Antibody Fv design against a phage related protein from Lachnospiraceae

The target is a phage related protein from Lachnospiraceae: MDSLQNVLESAGLPAQRGVYTGKKKPAAYYTFLRIMKNAAVNADDKRQGSREMYRVTLFSKADFEEQLEKTLEILEAAGYYINSVDTEEFETETGYWYVPITIEILKE

The starting Fv, numbered sequentially along each chain: VH: EVQLVQSGGGLVKPGGSLRLSCAASGITFGPYAASWVRQAPGKGLEWVSVIKGRGKIKYADSVKGRFTISRDNSKNTLYLQMNSLRAEDTAVYYCARLELAKDANLAMDYWGQGTLVTVSS VL: DIQMTQSPSSLSASVGDRVTITCRASQSIGSHLNWYQQKPGKAPKLLIYAASTLQSGVPSRFSGSGSETEFTLTISSLHPDDFATYYCQQGDLWKPLTFGQGTKVEIK

A model of the two together, with the target as the first chain:
């Protein structure tokens, strides 16, 4: 199983790769998608492992600021760099705030 | 090989200052949390401070206002600046890297070898 | 602040004995409890994390149990290498990472 899903669920919300396909969406949840995988190069120019980037999106019907901070702390504790936290947007059709987060990890 | 190599300990008088260093090789501090833990002679482990990847910091009450944790990711090094030292600060100081284990549990999976700090007249 | 209280403070045991050490937290910490072993002059070593999960390379004679406020470390059959001091520690990411006072296991 993808360890990113487990990491995100440690923050107390369900997480699903790609799009959330359940018939009832929770009041808050994550989606995630790998957006890049490249070979990692160490200081001696020899490749060791890979660098992976993910898009994580926090969805919430309510104020999200506390959950966002928990999300960032959990991701860093699991070894992810926080590359960016994009501007939150509110989708009026569904009533969700969503916050895109771009993260990166070096894997061996 | 993974190592956390510590330096900077020694003898200092009460009221003095000392800076401890902890350099990592084979692993990165990077986004991970890192911590200082101390052990007075013949006593147990006492958590001192933690710094998280985006710079959030917590201190034990016993050192708050006197100690400053910091890190330099370009040097892969953790620091502890200790000011206004007291006799009760005498201890072996360990650095540790923390990693998220399951269920939001942080564990200290890598430790430095320890550095003795003695505060005495 | 969360106080972590171990019992007993010390014990004497023989090779082959079953040893049980208890750790109590002053408030609930879920399963966020770690156990460490320390020998004189050495840094502590992680044995168990998240109450019951064995760290890689740790012998299966070590086990952990408990949740919320009461936790137990068990050594099913004591080996000569197990004479050491054991510490519990609260490991919740969002709380102080306090240690218990330690339990010294000595040869009888």
């Amino acid at each position: 199983m993808d360890s990113l899903q487990n990491v995100l669920e440690s923050a107390g919300l369900p997480a699903q790769r790609g799009v959330y396909t359940g018939k009832k969406k929770p009041a808050a949840y994550y989606t995630f998608l790998r957006i890049m995988k490249n070979a990692a190069v160490n200081a001696d120019d020899k490749r060791q492992g890979s660098r992976e980037m993910y898009r994580v999106t926090l969805f919430s019907k309510a104020d999200f600021e506390e959950q966002l901070e928990k999300t960032l702390e959990i991701l860093e504790a699991a070894g992810y760099y926080i590359n960016s936290v994009d501007t939150e947007e509110f989708e009026t059709e569904t009533g969700y705030w969503y916050v895109p987060i771009t993260i990166e990890i070096l894997k061996e | 090989e993974v190592q956390l190599v510590q330096s900077g300990g020694g003898l200092v008088k009460p009221g003095g200052s000392l800076r401890l260093s902890c350099a990592a090789s084979g692993i990165t501090f990077g986004p991970y949390a890192a911590s200082w833990v101390r052990q007075a002679p013949g006593k147990g482990l006492e958590w001192v401070s933690v710094i998280k990847g985006r710079g959030k910091i917590k201190y034990a009450d016993s050192v708050k206002g006197r100690f400053t944790i910091s890190r330099d990711n370009s040097k892969n090094t953790l620091y502890l600046q200790m000011n206004s030292l007291r006799a009760e600060d005498t201890a072996v100081y360990y650095c540790a890297r923390l990693e998220l284990a399951k269920d939001a549990n942080l564990a200290m999976d890598y430790w430095g070898q320890g550095t003795l700090v003695t505060v005495s007249s | 602040d969360i106080q972590m209280t171990q019992s007993p403070s010390s014990l004497s045991a023989s090779v082959g004995d079953r040893v049980t050490i208890t750790c109590r937290a002053s408030q609930s910490i879920g399963s966020h409890l770690n156990w460490y072993q320390q020998k004189p002059g050495k840094a502590p070593k992680l044995l168990i994390y998240a109450a019951s999960t064995l760290q890689s390379g740790v012998p299966s004679r070590f086990s952990g149990s408990g949740s919320e406020t009461e936790f137990t470390l068990t050594i099913s059959s004591l080996h000569p290498d197990d004479f050491a001091t054991y510490y519990c520690q609260q490991g919740d990411l969002w709380k102080p990472l306090t240690f218990g006072q330690g339990t010294k296991v000595e040869i009888k």

All structures and binding effects described here are inferred by computation, and none has been measured.

Variant 1. As a result of isoleucine in place of VH Pro31, predicted affinity falls sharply relative to the starting design, the first reference. This CDR-H1 proline rests against target Glu76, at the end of a helix, and against Gly79, Tyr80 and Tyr81 just beyond it. With isoleucine, the Fv cannot be placed reliably on the target. Proline's compact ring and restrained backbone probably suit this turn in a way that hydrophobicity alone cannot match.

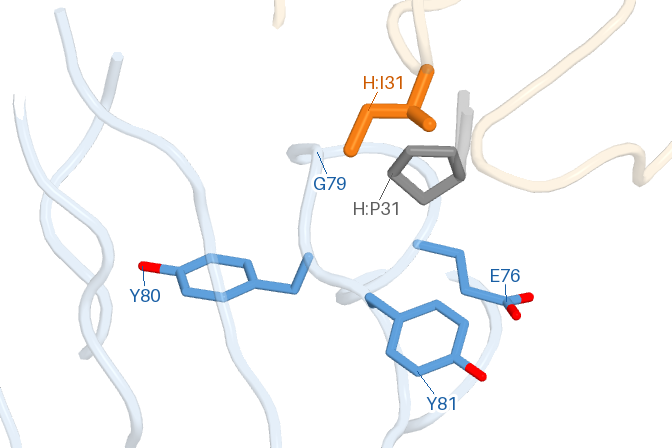
Isoleucine in place of VH Pro31 near target Glu76, Gly79, Tyr80 and Tyr81, with the old side chain gray, the new one orange and target residues blue. Dashes in these pictures mark polar contacts in a single prediction; a bond that most other predictions lack is treated as absent in the text.

Variant 2. With glycine in place of VH Ala104, the binder is expected to bind much less tightly. The CDR-H3 alanine only grazes target Ser10 and Ile74, yet the variant has no dependable binding mode. Such light contact hardly explains the loss, though glycine may loosen a loop shape that alanine supports.

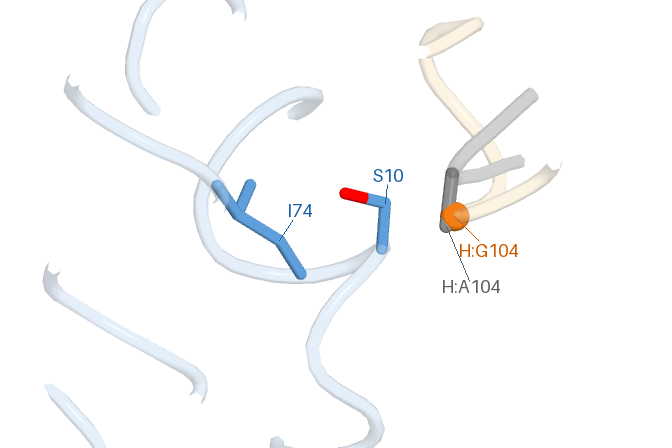
Glycine in place of VH Ala104, with target Ser10 and Ile74.

Variant 3. Asparagine in place of VH Tyr32 likely makes a far poorer binder than the reference. The CDR-H1 tyrosine lies against target Gly79, and with asparagine the modelled complex becomes uncertain. Glycine leaves its backbone exposed, and a broad aromatic ring can plausibly cover that surface better than a short polar amide.

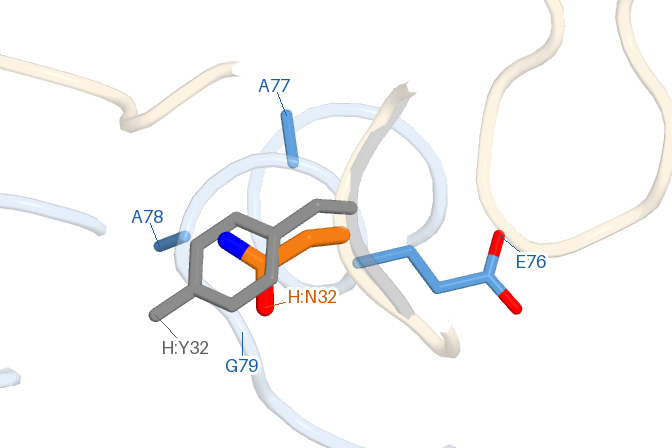
Asparagine in place of VH Tyr32, beside target Glu76, Ala77, Ala78 and Gly79.

Variant 4. Modelling serine in place of both VH Lys52 and Arg54, asparagine in place of VH Gly53 and methionine in place of VH Leu106 suggests much poorer binding. In the reference, CDR-H2 meets an acidic helix face. Lys52 forms a salt bridge with target Glu73, while Arg54 pairs with target Glu69 and Glu76, leans on Leu72 and makes a backbone hydrogen bond with Glu76. VH Gly53 and Leu106 only brush the target. No convincing complex emerges for the variant. Losing the positive charges is a plausible cause, but the mutations are not tested separately.

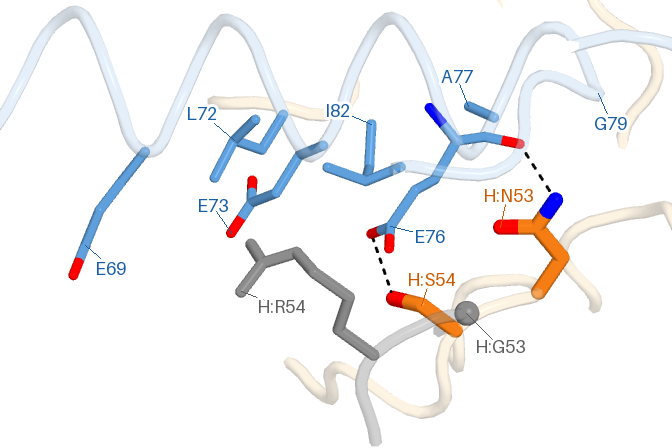
Serine in place of VH Arg54 and asparagine in place of VH Gly53, near target Glu69, Leu72, Glu73 and Glu76.

Variant 5. With leucine in place of VH Pro31, predicted binding weakens greatly. The proline's fit against target Glu76 and Gly79 through Tyr81 again gives way to an unresolved binding mode. Leucine branches farther from the backbone than isoleucine and fares similarly, which points to a need for proline's own shape.

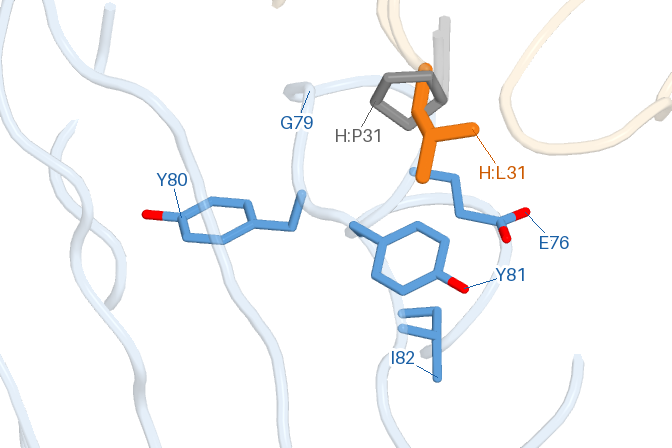
Leucine in place of VH Pro31, with target Glu76 and Gly79 through Ile82.

Variant 6. Valine in place of VH Pro31, asparagine in place of VH Lys52, lysine in place of VL Leu93 and leucine in place of VL Trp94 together give a far looser predicted binder. In the reference, CDR-L3 covers the target helix: Leu93 sits on target Glu73 and Ile74, and Trp94 lies on target Lys70 and Ile74 while hydrogen bonding to Glu73. The variant alters this patch along with the VH proline and a salt bridge, and finds no reliable placement. No single mutation can be blamed.

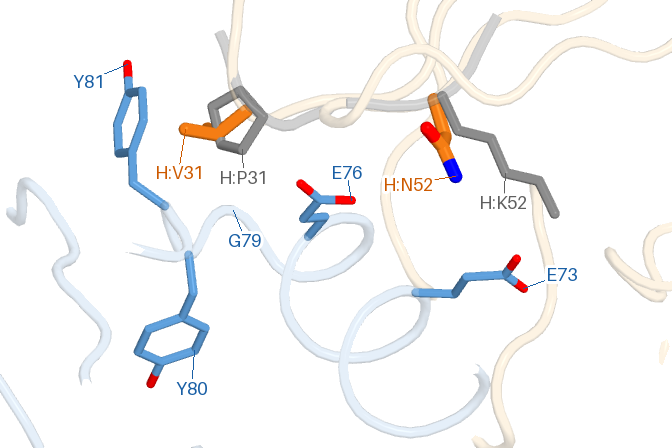
Valine in place of VH Pro31 and asparagine in place of VH Lys52, laid onto the earlier design's pose near target Glu73, Glu76 and Tyr81.

Variant 7. As a result of glycine in place of VH Asp103, predicted affinity increases. The CDR-H3 aspartate only skims target Ser10, whereas glycine lightly meets target Asp2 and Ile74 as well. VH Leu100, already against target Ile74, Ala77 and Ala78, now also reaches Val7. Removing a carboxylate near an acidic target, or freeing the backbone, may let the loop settle closer. This variant becomes the reference.

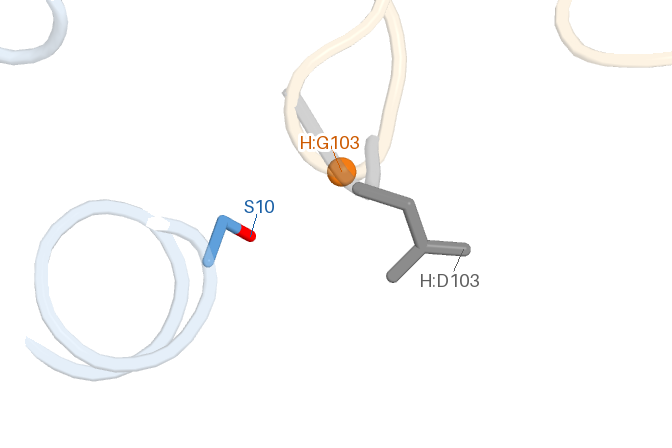
Glycine in place of VH Asp103, with target Ser10.

Variant 8. With methionine in place of VH Ala101, the binder is expected to bind much less tightly. This CDR-H3 alanine has no persistent contact with the target, yet the variant cannot be positioned with confidence. The contacts do not explain the result, and the reference keeps alanine.

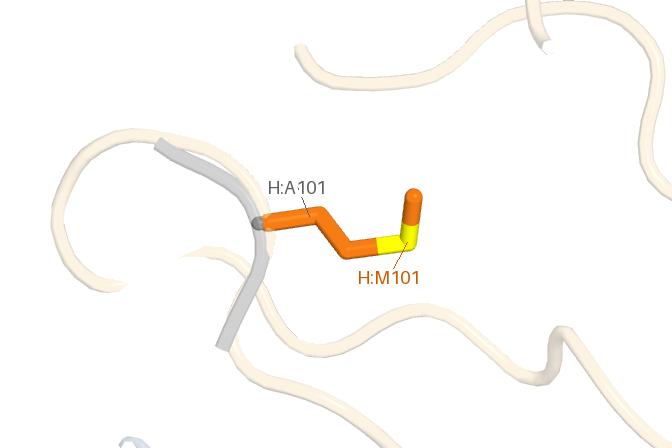
Methionine in place of VH Ala101, with no target residue close enough to draw.

Variant 9. In VH, glutamine in place of Gly30, proline in place of Ala33, arginine in place of Glu99 and threonine in place of Asp109 likely make a better binder than the reference. Where Gly30 only grazed target Tyr81, Gln30 lies against it and forms a backbone hydrogen bond. Pro33 adds contact with target Ala77. Arg99 remains marginal, and position 109 still makes no lasting contact. The salt bridges from VH Arg54 to target Glu76 and from VH Lys56 to target Glu73 are lost. New CDR-H1 packing and a more positive charge may outweigh that cost, although no mutation can be credited alone. All four carry forward in the new reference.

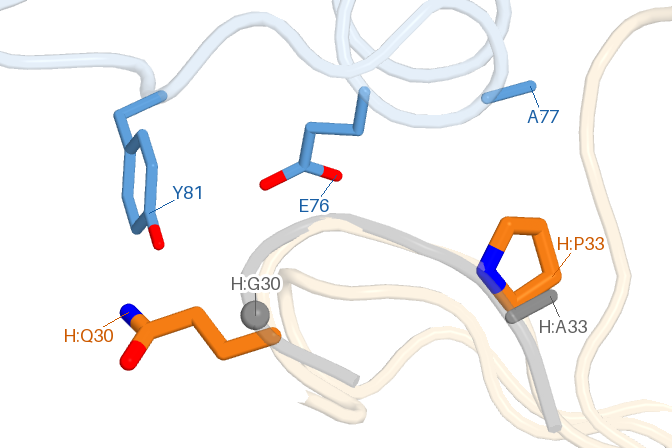
Glutamine in place of VH Gly30 and proline in place of VH Ala33, with target Glu76, Ala77 and Tyr81.

Variant 10. Modelling VH with leucine in place of Gln30, lysine in place of Tyr32, histidine in place of Gly53 and tyrosine in place of Lys102 suggests much poorer binding. The reference uses Gln30 against target Tyr81 and Tyr32 against target Gly79, while Gly53 and Lys102 are peripheral. The variant's placement is uncertain. Losing the ring at 32 would agree with variant 3, but the other mutations may contribute.

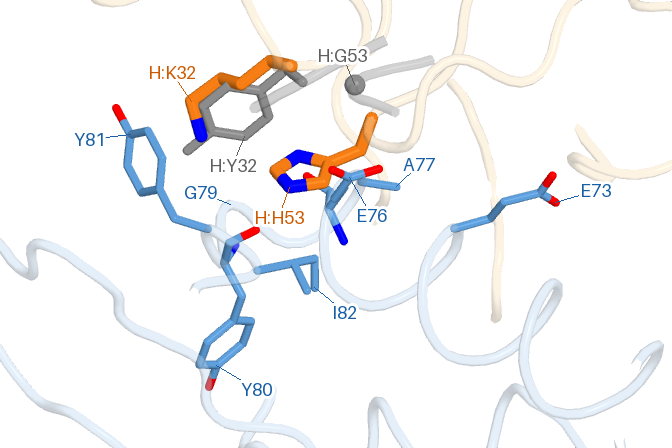
Lysine in place of VH Tyr32 and histidine in place of VH Gly53, laid onto the earlier design's pose near target Glu73, Glu76, Gly79 and Tyr81.

Variant 11. With tryptophan in place of both VH Gln30 and Pro33, asparagine in place of VH Lys52 and aspartate in place of VH Lys102, predicted binding weakens greatly. No trustworthy complex remains. Large rings may crowd the contacts with target Tyr81 and Ala77, asparagine cannot form the salt bridge to target Glu73, and aspartate brings negative charge near target Asp2. These possible causes cannot be separated.

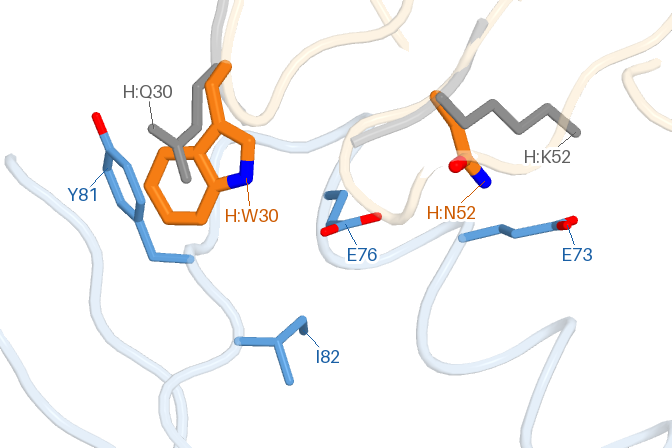
Asparagine in place of VH Lys52 and tryptophan in place of VH Gln30, laid onto the earlier design's pose near target Glu73, Glu76, Tyr81 and Ile82.

Variant 12. Phenylalanine in place of VH Tyr32 gives a predicted binder about as tight as the reference. The ring stays on target Gly79 and also meets Ala77. Set beside the asparagine result, this suggests that the aromatic ring matters and the hydroxyl is dispensable. The reference retains tyrosine.

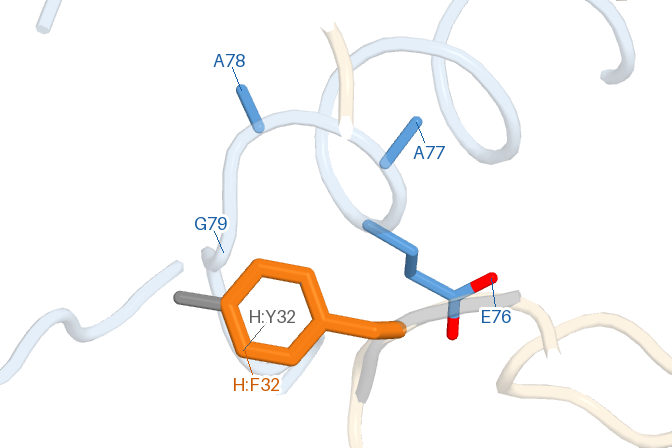
Phenylalanine in place of VH Tyr32, beside target Glu76, Ala77, Ala78 and Gly79.

Variant 13. As a result of phenylalanine in place of VL Trp94, predicted affinity decreases. Phenylalanine keeps the contacts with target Lys70 and Ile74, but loses tryptophan's reach to Ala11 and its hydrogen bond to Glu73. VH Leu100 also loses target Val7. Both the breadth of the indole and its NH donor appear useful here, and tryptophan stays.

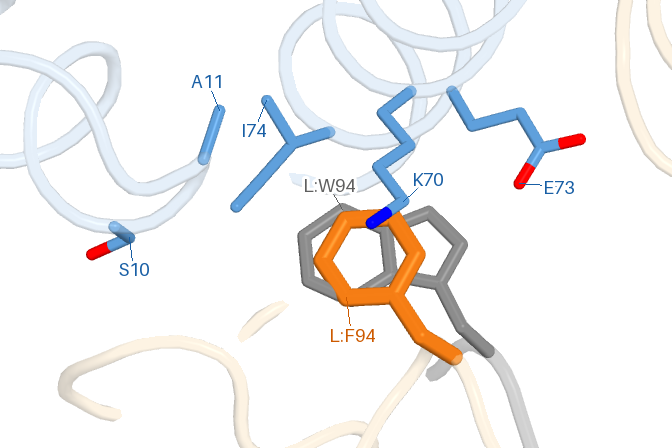
Phenylalanine in place of VL Trp94, with target Ser10, Ala11, Lys70, Glu73 and Ile74.

Variant 14. With methionine in place of VH Ala101, now on the current reference, the binder is expected to bind about as tightly. Neither residue holds a steady contact with the target. The same mutation was very costly in variant 8, so its effect may depend on the surrounding sequence, for reasons the contacts do not reveal. Alanine is kept.

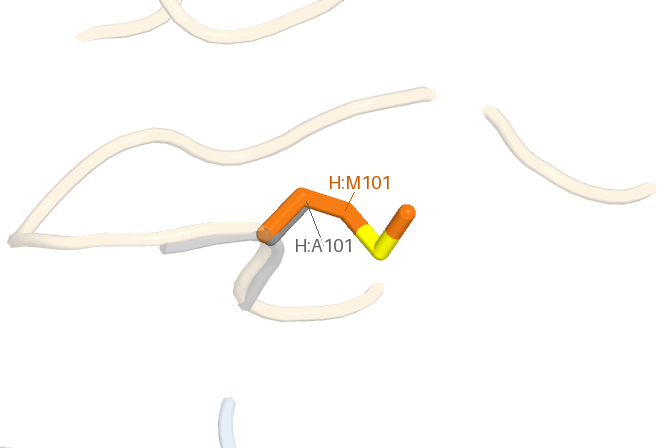
Methionine in place of VH Ala101, with no target residue within drawing range.

Variant 15. In VH, glycine in place of Pro31, valine in place of Pro33, tyrosine in place of Gly53 and asparagine in place of Lys102 likely make a far poorer binder. The prolines had fitted around the end of the target helix, and without them the binding mode is unresolved. Losing Pro31 could be enough, judging by variants 1 and 5, though a bulky ring beside target Glu76 may also interfere.

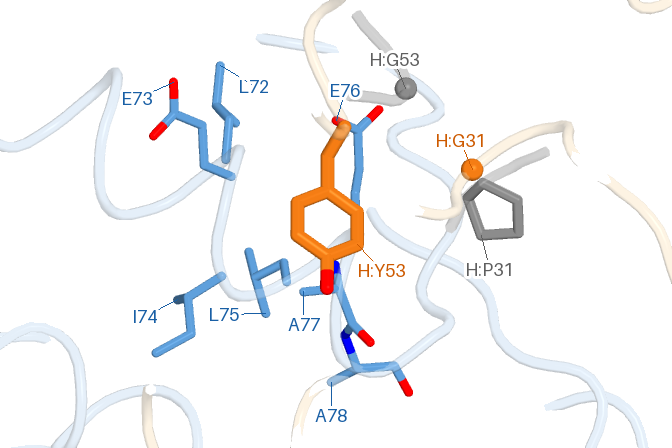
Glycine in place of VH Pro31 and tyrosine in place of VH Gly53, laid onto the earlier design's pose beside target Leu72 through Ala78.

Variant 16. Modelling lysine in place of VH Gly53 suggests poorer binding. Lysine presses against target Glu76, which glycine only brushed, but forms no salt bridge. Meanwhile VH Arg54 loses its backbone hydrogen bond with Glu76, and VH Gln30 no longer lies against target Tyr81. A side chain here seems to disturb its neighbours, even when its charge complements the target. Glycine stays.

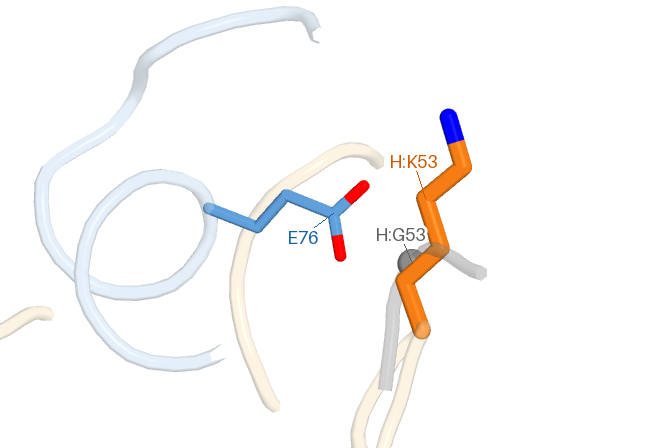
Lysine in place of VH Gly53, with target Glu76.

The best design is variant 9, which carries VH Gln30, Pro33, Arg99, Gly103 and Thr109 with VL unchanged. Its modelled interface is confident, and it is predicted to bind far better than the starting Fv.

Its sequence is: VH: EVQLVQSGGGLVKPGGSLRLSCAASGITFQPYPASWVRQAPGKGLEWVSVIKGRGKIKYADSVKGRFTISRDNSKNTLYLQMNSLRAEDTAVYYCARLRLAKGANLAMTYWGQGTLVTVSS VL: DIQMTQSPSSLSASVGDRVTITCRASQSIGSHLNWYQQKPGKAPKLLIYAASTLQSGVPSRFSGSGSETEFTLTISSLHPDDFATYYCQQGDLWKPLTFGQGTKVEIK

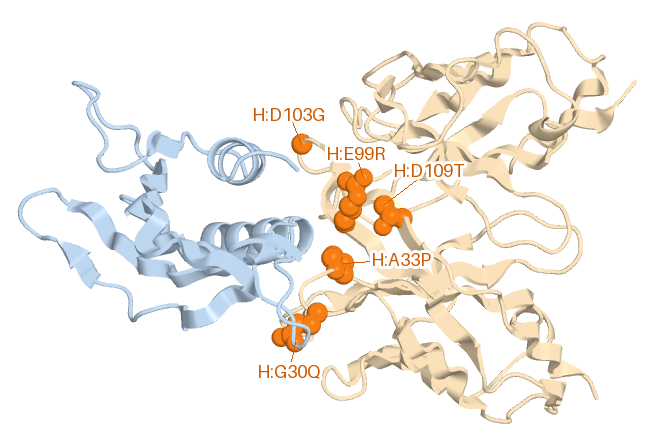
The final complex, with the target pale blue, the binder pale orange and side chains that differ from the start shown as orange spheres.

The predictions favor a binder that covers the target helix from Glu69 to Ala78 and the turn leading to Tyr81. At that turn, they favor proline at VH 31 and an aromatic ring at VH 32. VH Gln30 and Pro33 add contacts on either side, although their benefit is seen only as part of a group.

Along the helix, the favored design keeps long basic side chains at VH 52, 54 and 56, facing target Glu69, Glu73 and Glu76. The hydrophobic patch around target Ile74 takes VL Leu93, VL Trp94 with its hydrogen bond donor, and VH Leu100, which also forms a backbone hydrogen bond with target Ala77. Nearby, glycine is preferred to aspartate at VH 103, and alanine to glycine at VH 104.

The predictions argue against branched side chains at VH 31, a small polar residue at VH 32, a smaller ring at VL 94 and added bulk at VH 53. Every variant that removes VH Lys52 also fares much worse, though always with other mutations present, so the CDR-H2 charges are best retained.